Tuning a minibinder against a fungal chitin-binding domain protein

The target is a chitin-binding type-4 domain-containing protein from Sordariomycetes, possibly just one domain of it. The site spans a short helix, the loop after it and nearby strands. All structures and binding effects here come from computational prediction, not from experiments.

Target sequence: MQSGVKQQELCGAAVTDQLESDTAGPIENAIKVADANYKCNLFLCRGYQFEDNQDNVRAVTAGEVIPFHIDLIAGHRPGHANVSVIDLASNEVIGEPLVTWDDWPTTNPDPLADTDFNVTIPDTLASLCDIGGKCAIQWFWYAETNKQTYESCIDFYIDA

Starting binder, 68 residues: QKKRFRASFSLYDASGKLIKSREFEFEPSESPLDVYQKLMDLAYEHGARNMNDINKFLRAYLEFKKQQ

Computed backbone of the complex, before any changes:
Amino acid sequence: MQSGVKQQELCGAAVTDQLESDTAGPIENAIKVADANYKCNLFLCRGYQFEDNQDNVRAVTAGEVIPFHIDLIAGHRPGHANVSVIDLASNEVIGEPLVTWDDWPTTNPDPLADTDFNVTIPDTLASLCDIGGKCAIQWFWYAETNKQTYESCIDFYIDA
Amino acid sequence: QKKRFRASFSLYDASGKLIKSREFEFEPSESPLDVYQKLMDLAYEHGARNMNDINKFLRAYLEFKKQQ
Repeated sequence: MQSGVKQQELCGAAVTDQLESDTAGPIENAIKVADANYKCNLFLCRGYQFEDNQDNVRAVTAGEVIPFHIDLIAGHRPGHANVSVIDLASNEVIGEPLVTWDDWPTTNPDPLADTDFNVTIPDTLASLCDIGGKCAIQWFWYAETNKQTYESCIDFYIDA
Repeated sequence: QKKRFRASFSLYDASGKLIKSREFEFEPSESPLDVYQKLMDLAYEHGARNMNDINKFLRAYLEFKKQQ
């Protein structure tokens, strides 16, 4: 996902400029520069907007197993993470997270043990997530010692 | 003109039951990051993840800061 005109309207120029300058960084760097033009939600996909990302929507099927890879540049410990489905209209997590880690990244010596995992698309979301712009899948990681929040999202829909 | 921002912040569990409520006060000169991190610290201390409520609080503080 990427920044665009809609994000600038909702988040303000200061936040949007910071996010564009550091596309993999923690959202705290954007919060630090927020002003009264901040009318978005950085906890939802770094404040990226579907209108700016319409060409990047992934079609999936209910029950599909999706392999995920997380590009972990610096492993801050301890932390916790989840993968969740976000309702883009309400800015709420739908149901329970699909995957939750109370400890992420772990101390497992196999580097792929933490960064490579499968996520199953739940059948129960088929009617809700039926076209692009309604739902996103969010990777969420909070690095507790550093107090840094990392987020990445995929716009998707469940093809009937 | 030199008012402090005063507002309650509440944490709820998955069933909607109140876990903790705390009144916060902030000066207009405080960093938005400091405001955010104090709310995050309280949320994680109690095992709660009320991110939308943190965002609402932050937006309210930023509007208050503008009016000073």

The binder's first helix lies across target E28, I31, F43, Y142 and K147. Its second follows the target loop from A34 to F43. Each round mutates the best design so far and is judged against it.

We begin with Q37L+R59I. Binder Q37, in the first helix, only grazes target E28 and K147, while R59, in the second, rests on target Y38 and K39. With these mutations, predicted contact with the target strengthens. L37 now leans on K147, and I59 keeps the arginine's partners. Leucine may suit the lysine's hydrocarbon stem, and removing arginine may ease repulsion from K39, but their contributions can't be separated. Both carry forward.

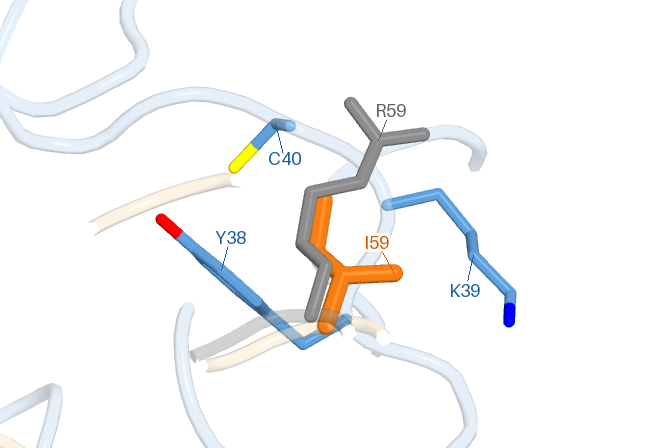
R59I beside target Y38, K39 and C40, with the old side chain gray, the new one orange and the target blue. Dashes in these pictures mark polar contacts in a single prediction; the text goes by what most predictions agree on, which may be fewer bonds.

Next is M51V+L62Y. Binder M51, in the loop between the helices, touches target F43, and L62, in the second helix, sits against target A34, D35 and Y38. For predicted binding, the pair is very harmful. Both positions keep their partners, and Y62 even adds a hydrogen bond to the target's I31 backbone, though binder N52 loses some contact with target N91. Valine may be too short or the tyrosine hydroxyl awkward to accommodate, but the contacts don't settle it.

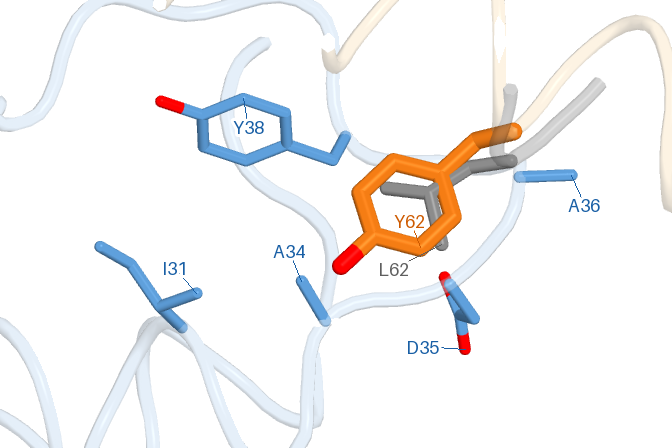
L62Y with target I31, A34, D35 and Y38.

N50L changes a binder loop residue that hydrogen-bonds to target E92 and the backbone of N91. The variant seems, in the model, to bind far less strongly than the best design so far. L50 finds no lasting contact, and a greasy side chain is probably a poor match for this polar spot.

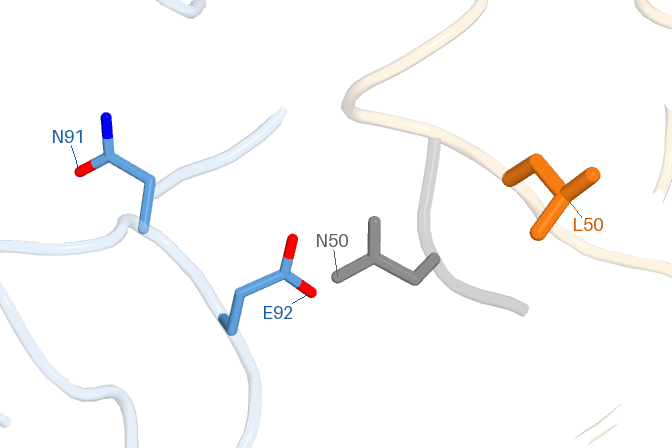
N50L near target N91 and E92.

In L33K+N52L, binder L33 of the first helix starts against target E28 and K32, and N52 of the second hydrogen-bonds to target N41, S90, N91 and E92. The predicted grip loosens. K33 touches only K32, a like charge, while L52 merely brushes its neighbors and binder N50 loses its bond to E92. Leucine cannot replace an amide's hydrogen bonds, although either mutation could be responsible.

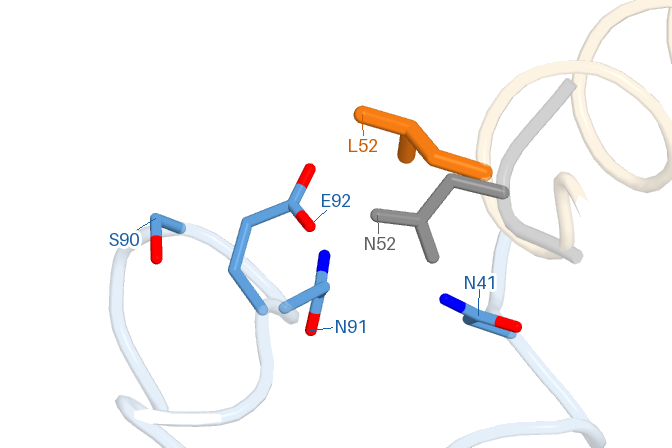
N52L among target N41, S90, N91 and E92.

L37V+L62K replaces the binder leucines touching target K147 and the A34, D35, Y38 patch, respectively. Contact with the target should weaken sharply. The model cannot place this variant reliably, so there are no new contacts to read. A shorter reach at 37 or a charge at 62 could each contribute.

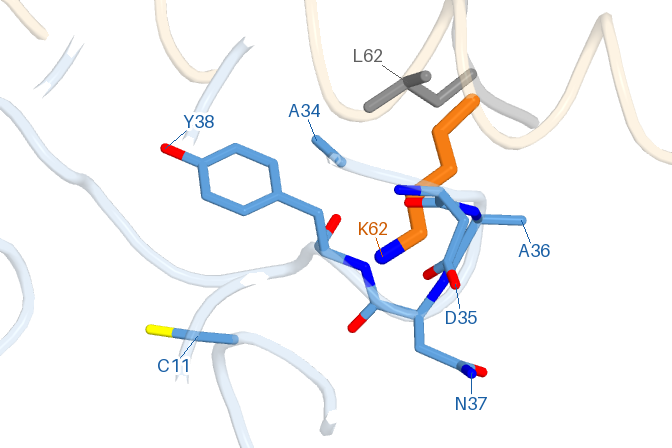
L62K laid onto the earlier design's pose, near target A34, D35 and Y38.

L33V+L62S shrinks the binder leucine beside target E28 and K32, along with the one on A34, D35 and Y38. The computed effect on binding is severely damaging. Again no trustworthy pose emerges, plausibly because both helices give up nonpolar surface at once.

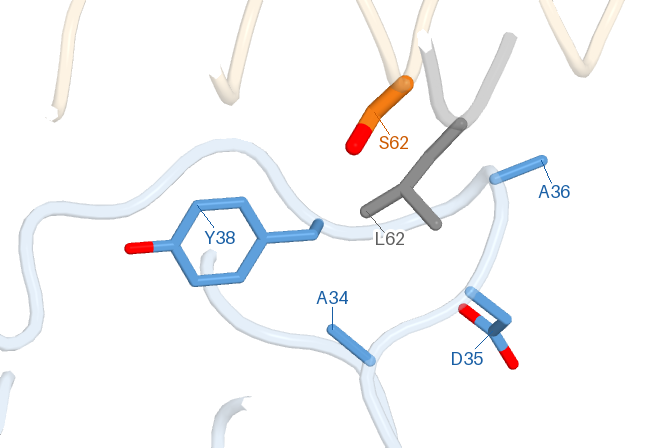
L62S with target A34, D35, A36 and Y38.

Now take P32M+N50K. Binder P32, early in the first helix, skims target I31, K32 and A34, and N50 bonds to target N91 and E92. This variant is predicted to bind less strongly than the best design so far. M32 settles on I31, but K50 holds nothing steadily, despite the acidic E92 nearby. Elsewhere, binder Y44 and R49 gain target E144 and F140, while binder M40 leaves target F43. With so much shifting, neither mutation can be singled out.

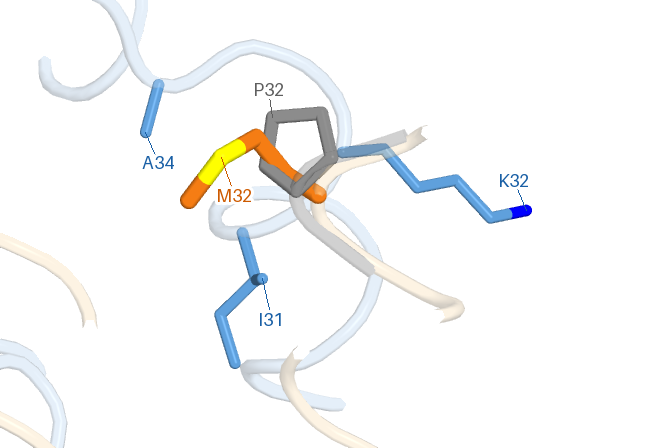
P32M beside target I31, K32 and A34.

L33N alone alters the binder's contact with target E28 and K32. The modelled grip slackens. N33 keeps K32 but loses E28, and binder N52 drops its bond to target E92. Leucine probably covers the hydrocarbon stems of those charged residues better than a small amide does.

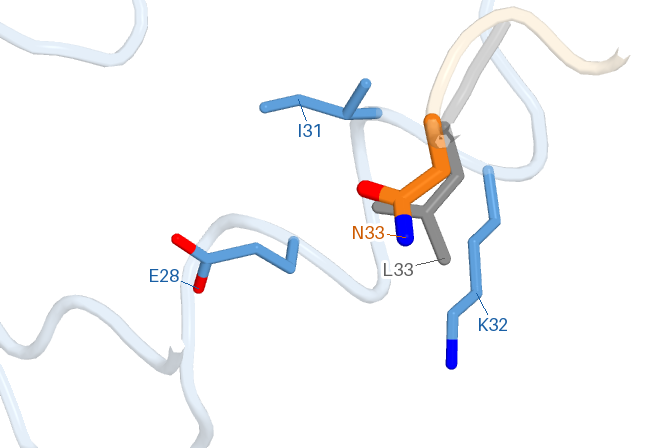
L33N with target E28, I31 and K32.

L62K now appears by itself, replacing the binder leucine on target A34, D35 and Y38. Binding is expected to weaken drastically. No reliable pose is found, so this mutation is enough to produce a loss like that of L37V+L62K. Despite D35, the patch appears to want a nonpolar partner.

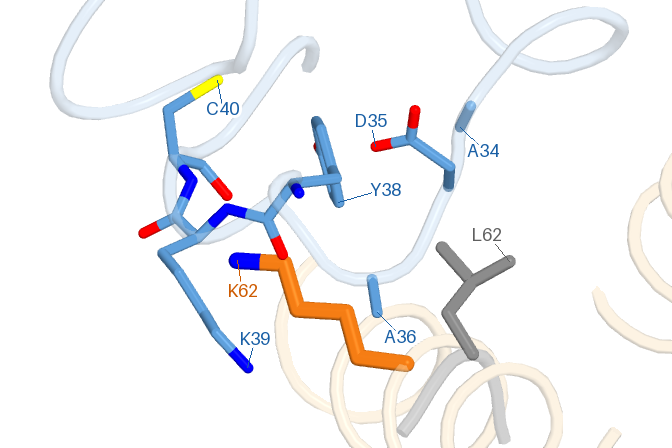
L62K laid onto the earlier design's pose, near target A34, D35, Y38 and K39.

A14R changes a binder loop residue with no regular target contact. For predicted binding, it is inconsequential. R14 does form a salt bridge with target E96, but an exposed ion pair at the rim may gain little over contact with water. The mutation is not kept.

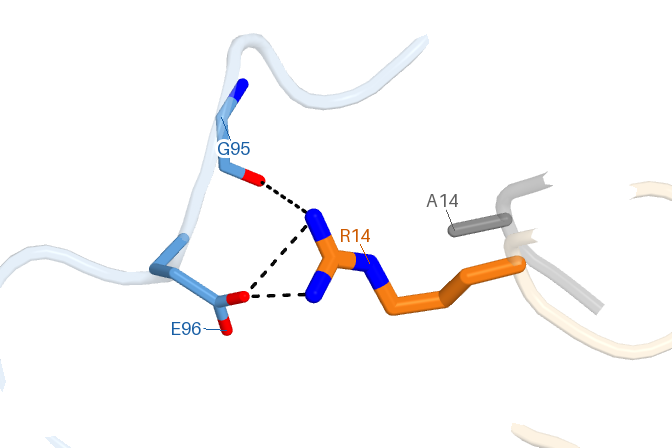
A14R near target G95 and E96.

Y36F+Y44L changes two tyrosines in the binder's first helix. Y36 hydrogen-bonds to target E28 and T149 and touches I31 and F43, while Y44 lies against target H80 and Y142. The variant appears to bind less well in the prediction. F36 keeps the packing without the hydrogen bonds, and L44 reaches only Y142. Losing the ring against H80 may matter, as may leaving a bulky nonpolar ring beside E28, but neither is tested alone.

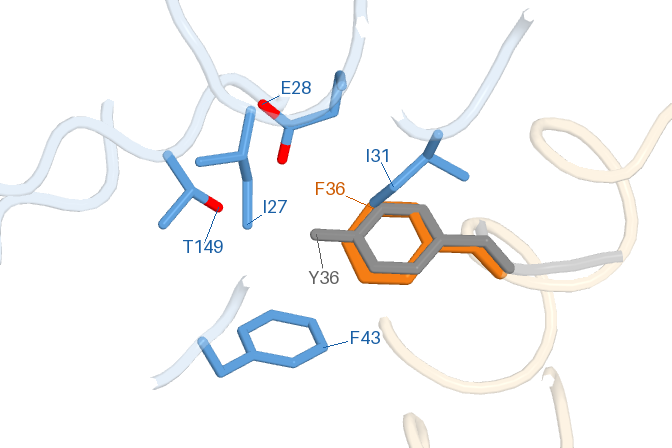
Y36F with target E28, I31, F43 and T149.

L58F+K66L acts on the binder's second helix, where L58 touches target I31 and K66 touches target A36. The computed hold on the target loosens. F58 spreads onto target A34 and Y38 as well, and L66 stays on A36. The contacts don't explain the loss, and touching more residues need not mean fitting better.

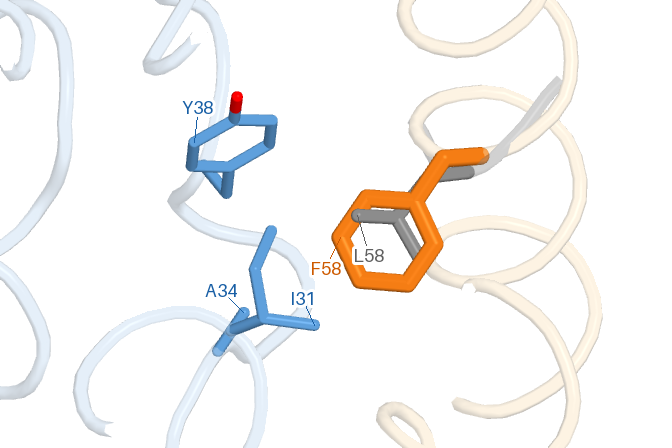
L58F against target I31, A34 and Y38.

In L33A+M40K, binder L33 starts on target E28 and K32, and M40, also in the first helix, on target F43 and Y142. Contact with the target should weaken. A33 retains only K32. K40 gains a salt bridge to E28 and a hydrogen bond to target T149, but leaves F43, as does binder I54. The polar gains apparently fail to repay the lost nonpolar packing.

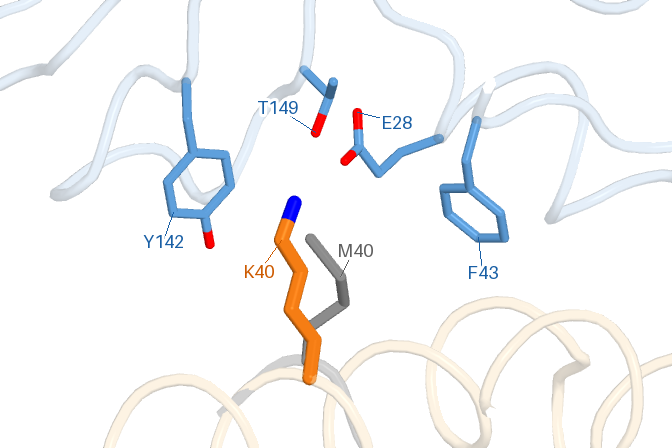
M40K among target E28, F43, Y142 and T149.

N50Q lengthens the binder amide that bonds to target N91 and E92. The modelled effect on binding is negligible, and N50 stays. Q50 makes no steady contact either, so lost hydrogen bonds alone cannot explain N50L. A neutral polar side chain may simply suit this loop.

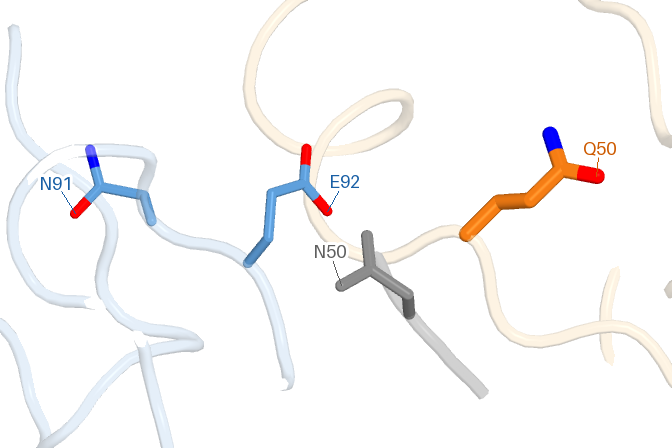
N50Q near target N91 and E92.

L62F puts a ring where the binder's leucine meets target A34, D35 and Y38. Predicted binding is about as strong as in the best design so far, which keeps its leucine. F62 holds the same partners, suggesting room for a larger hydrophobe. Ring size alone is therefore unlikely to explain M51V+L62Y, leaving the hydroxyl or the valine as suspects.

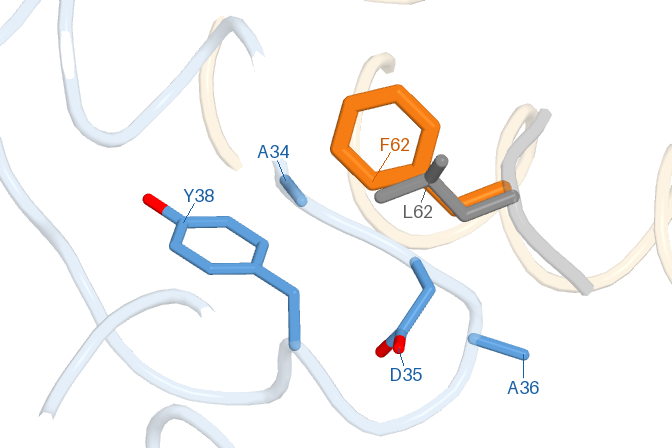
L62F with target A34, D35, A36 and Y38.

Y36A removes the binder ring that touches target I31 and F43 and hydrogen-bonds to E28 and T149. The predicted grip tightens. A36 itself touches only I31, but binder P32 and L33 now reach I31 too, and binder N55 meets F43, while L58 leaves I31 and N52 loses some contact with target N91. Perhaps the ring was propping the helix away, a problem phenylalanine would share. Y36A carries forward.

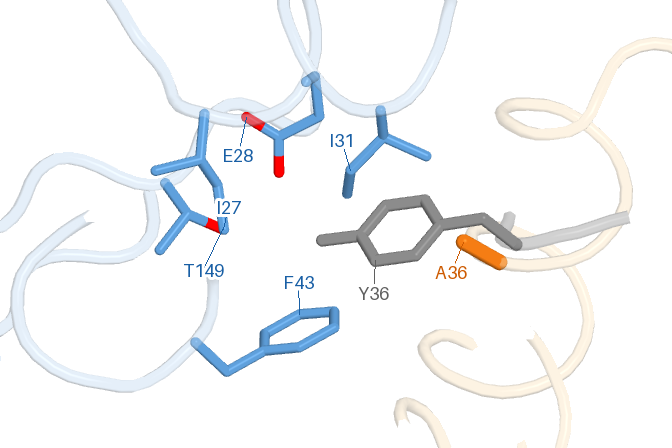
Y36A with target E28, I31, F43 and T149.

P32D replaces the binder proline now resting on target I31. In the model, contact with the target weakens greatly. D32 only grazes target A34, binder L33 loses I31, and binder M40 and R49 lose target Y142 and H80. A charge beside the nonpolar I31 probably unsettles the helix's seating.

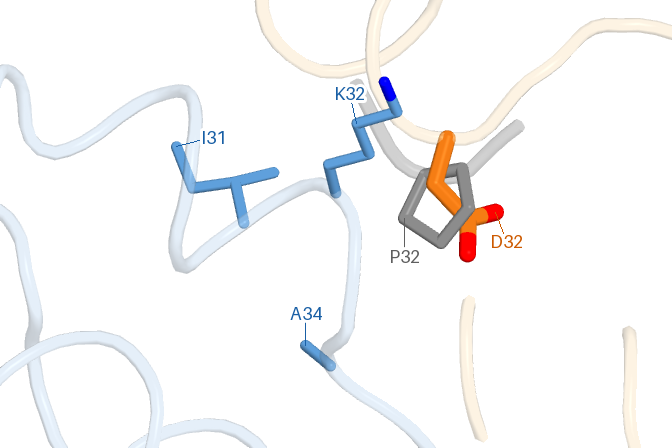
P32D near target I31, K32 and A34.

The best design overall is Q37L+R59I+Y36A, with a confidently modelled interface and far better predicted binding than the start.

Final binder: QKKRFRASFSLYDASGKLIKSREFEFEPSESPLDVALKLMDLAYEHGARNMNDINKFLIAYLEFKKQQ

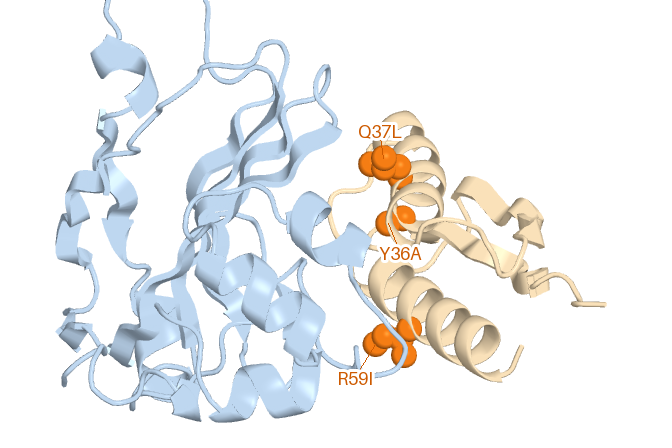
The final complex, with the target pale blue, the binder pale orange and side chains that differ from the start as orange spheres.

For this target, the predictions favor nonpolar contact along both binder helices. In the first, that means proline at 32, leucine at 33 and a small alanine at 36 around target I31, with methionine at 40 and tyrosine at 44 over the target's F43, Y142 and H80. In the second, position 62 wants leucine or phenylalanine against target A34, D35 and Y38. Binder L37 and I59 are favored as a pair, and support for M40, Y44 and N52 also comes only from paired mutations.

Near target N41, N91 and E92, the predictions favor neutral amides, with asparagine at binder 52 and asparagine or glutamine at 50. The salt bridges from binder D41 to target K147 and binder E63 to target K39 persist but are untested. The changes to avoid are aspartate at 32, lysine at 62, leucine at 50 and smaller or polar residues at 33. An added hydrogen bond or salt bridge is not enough by itself to improve predicted binding here.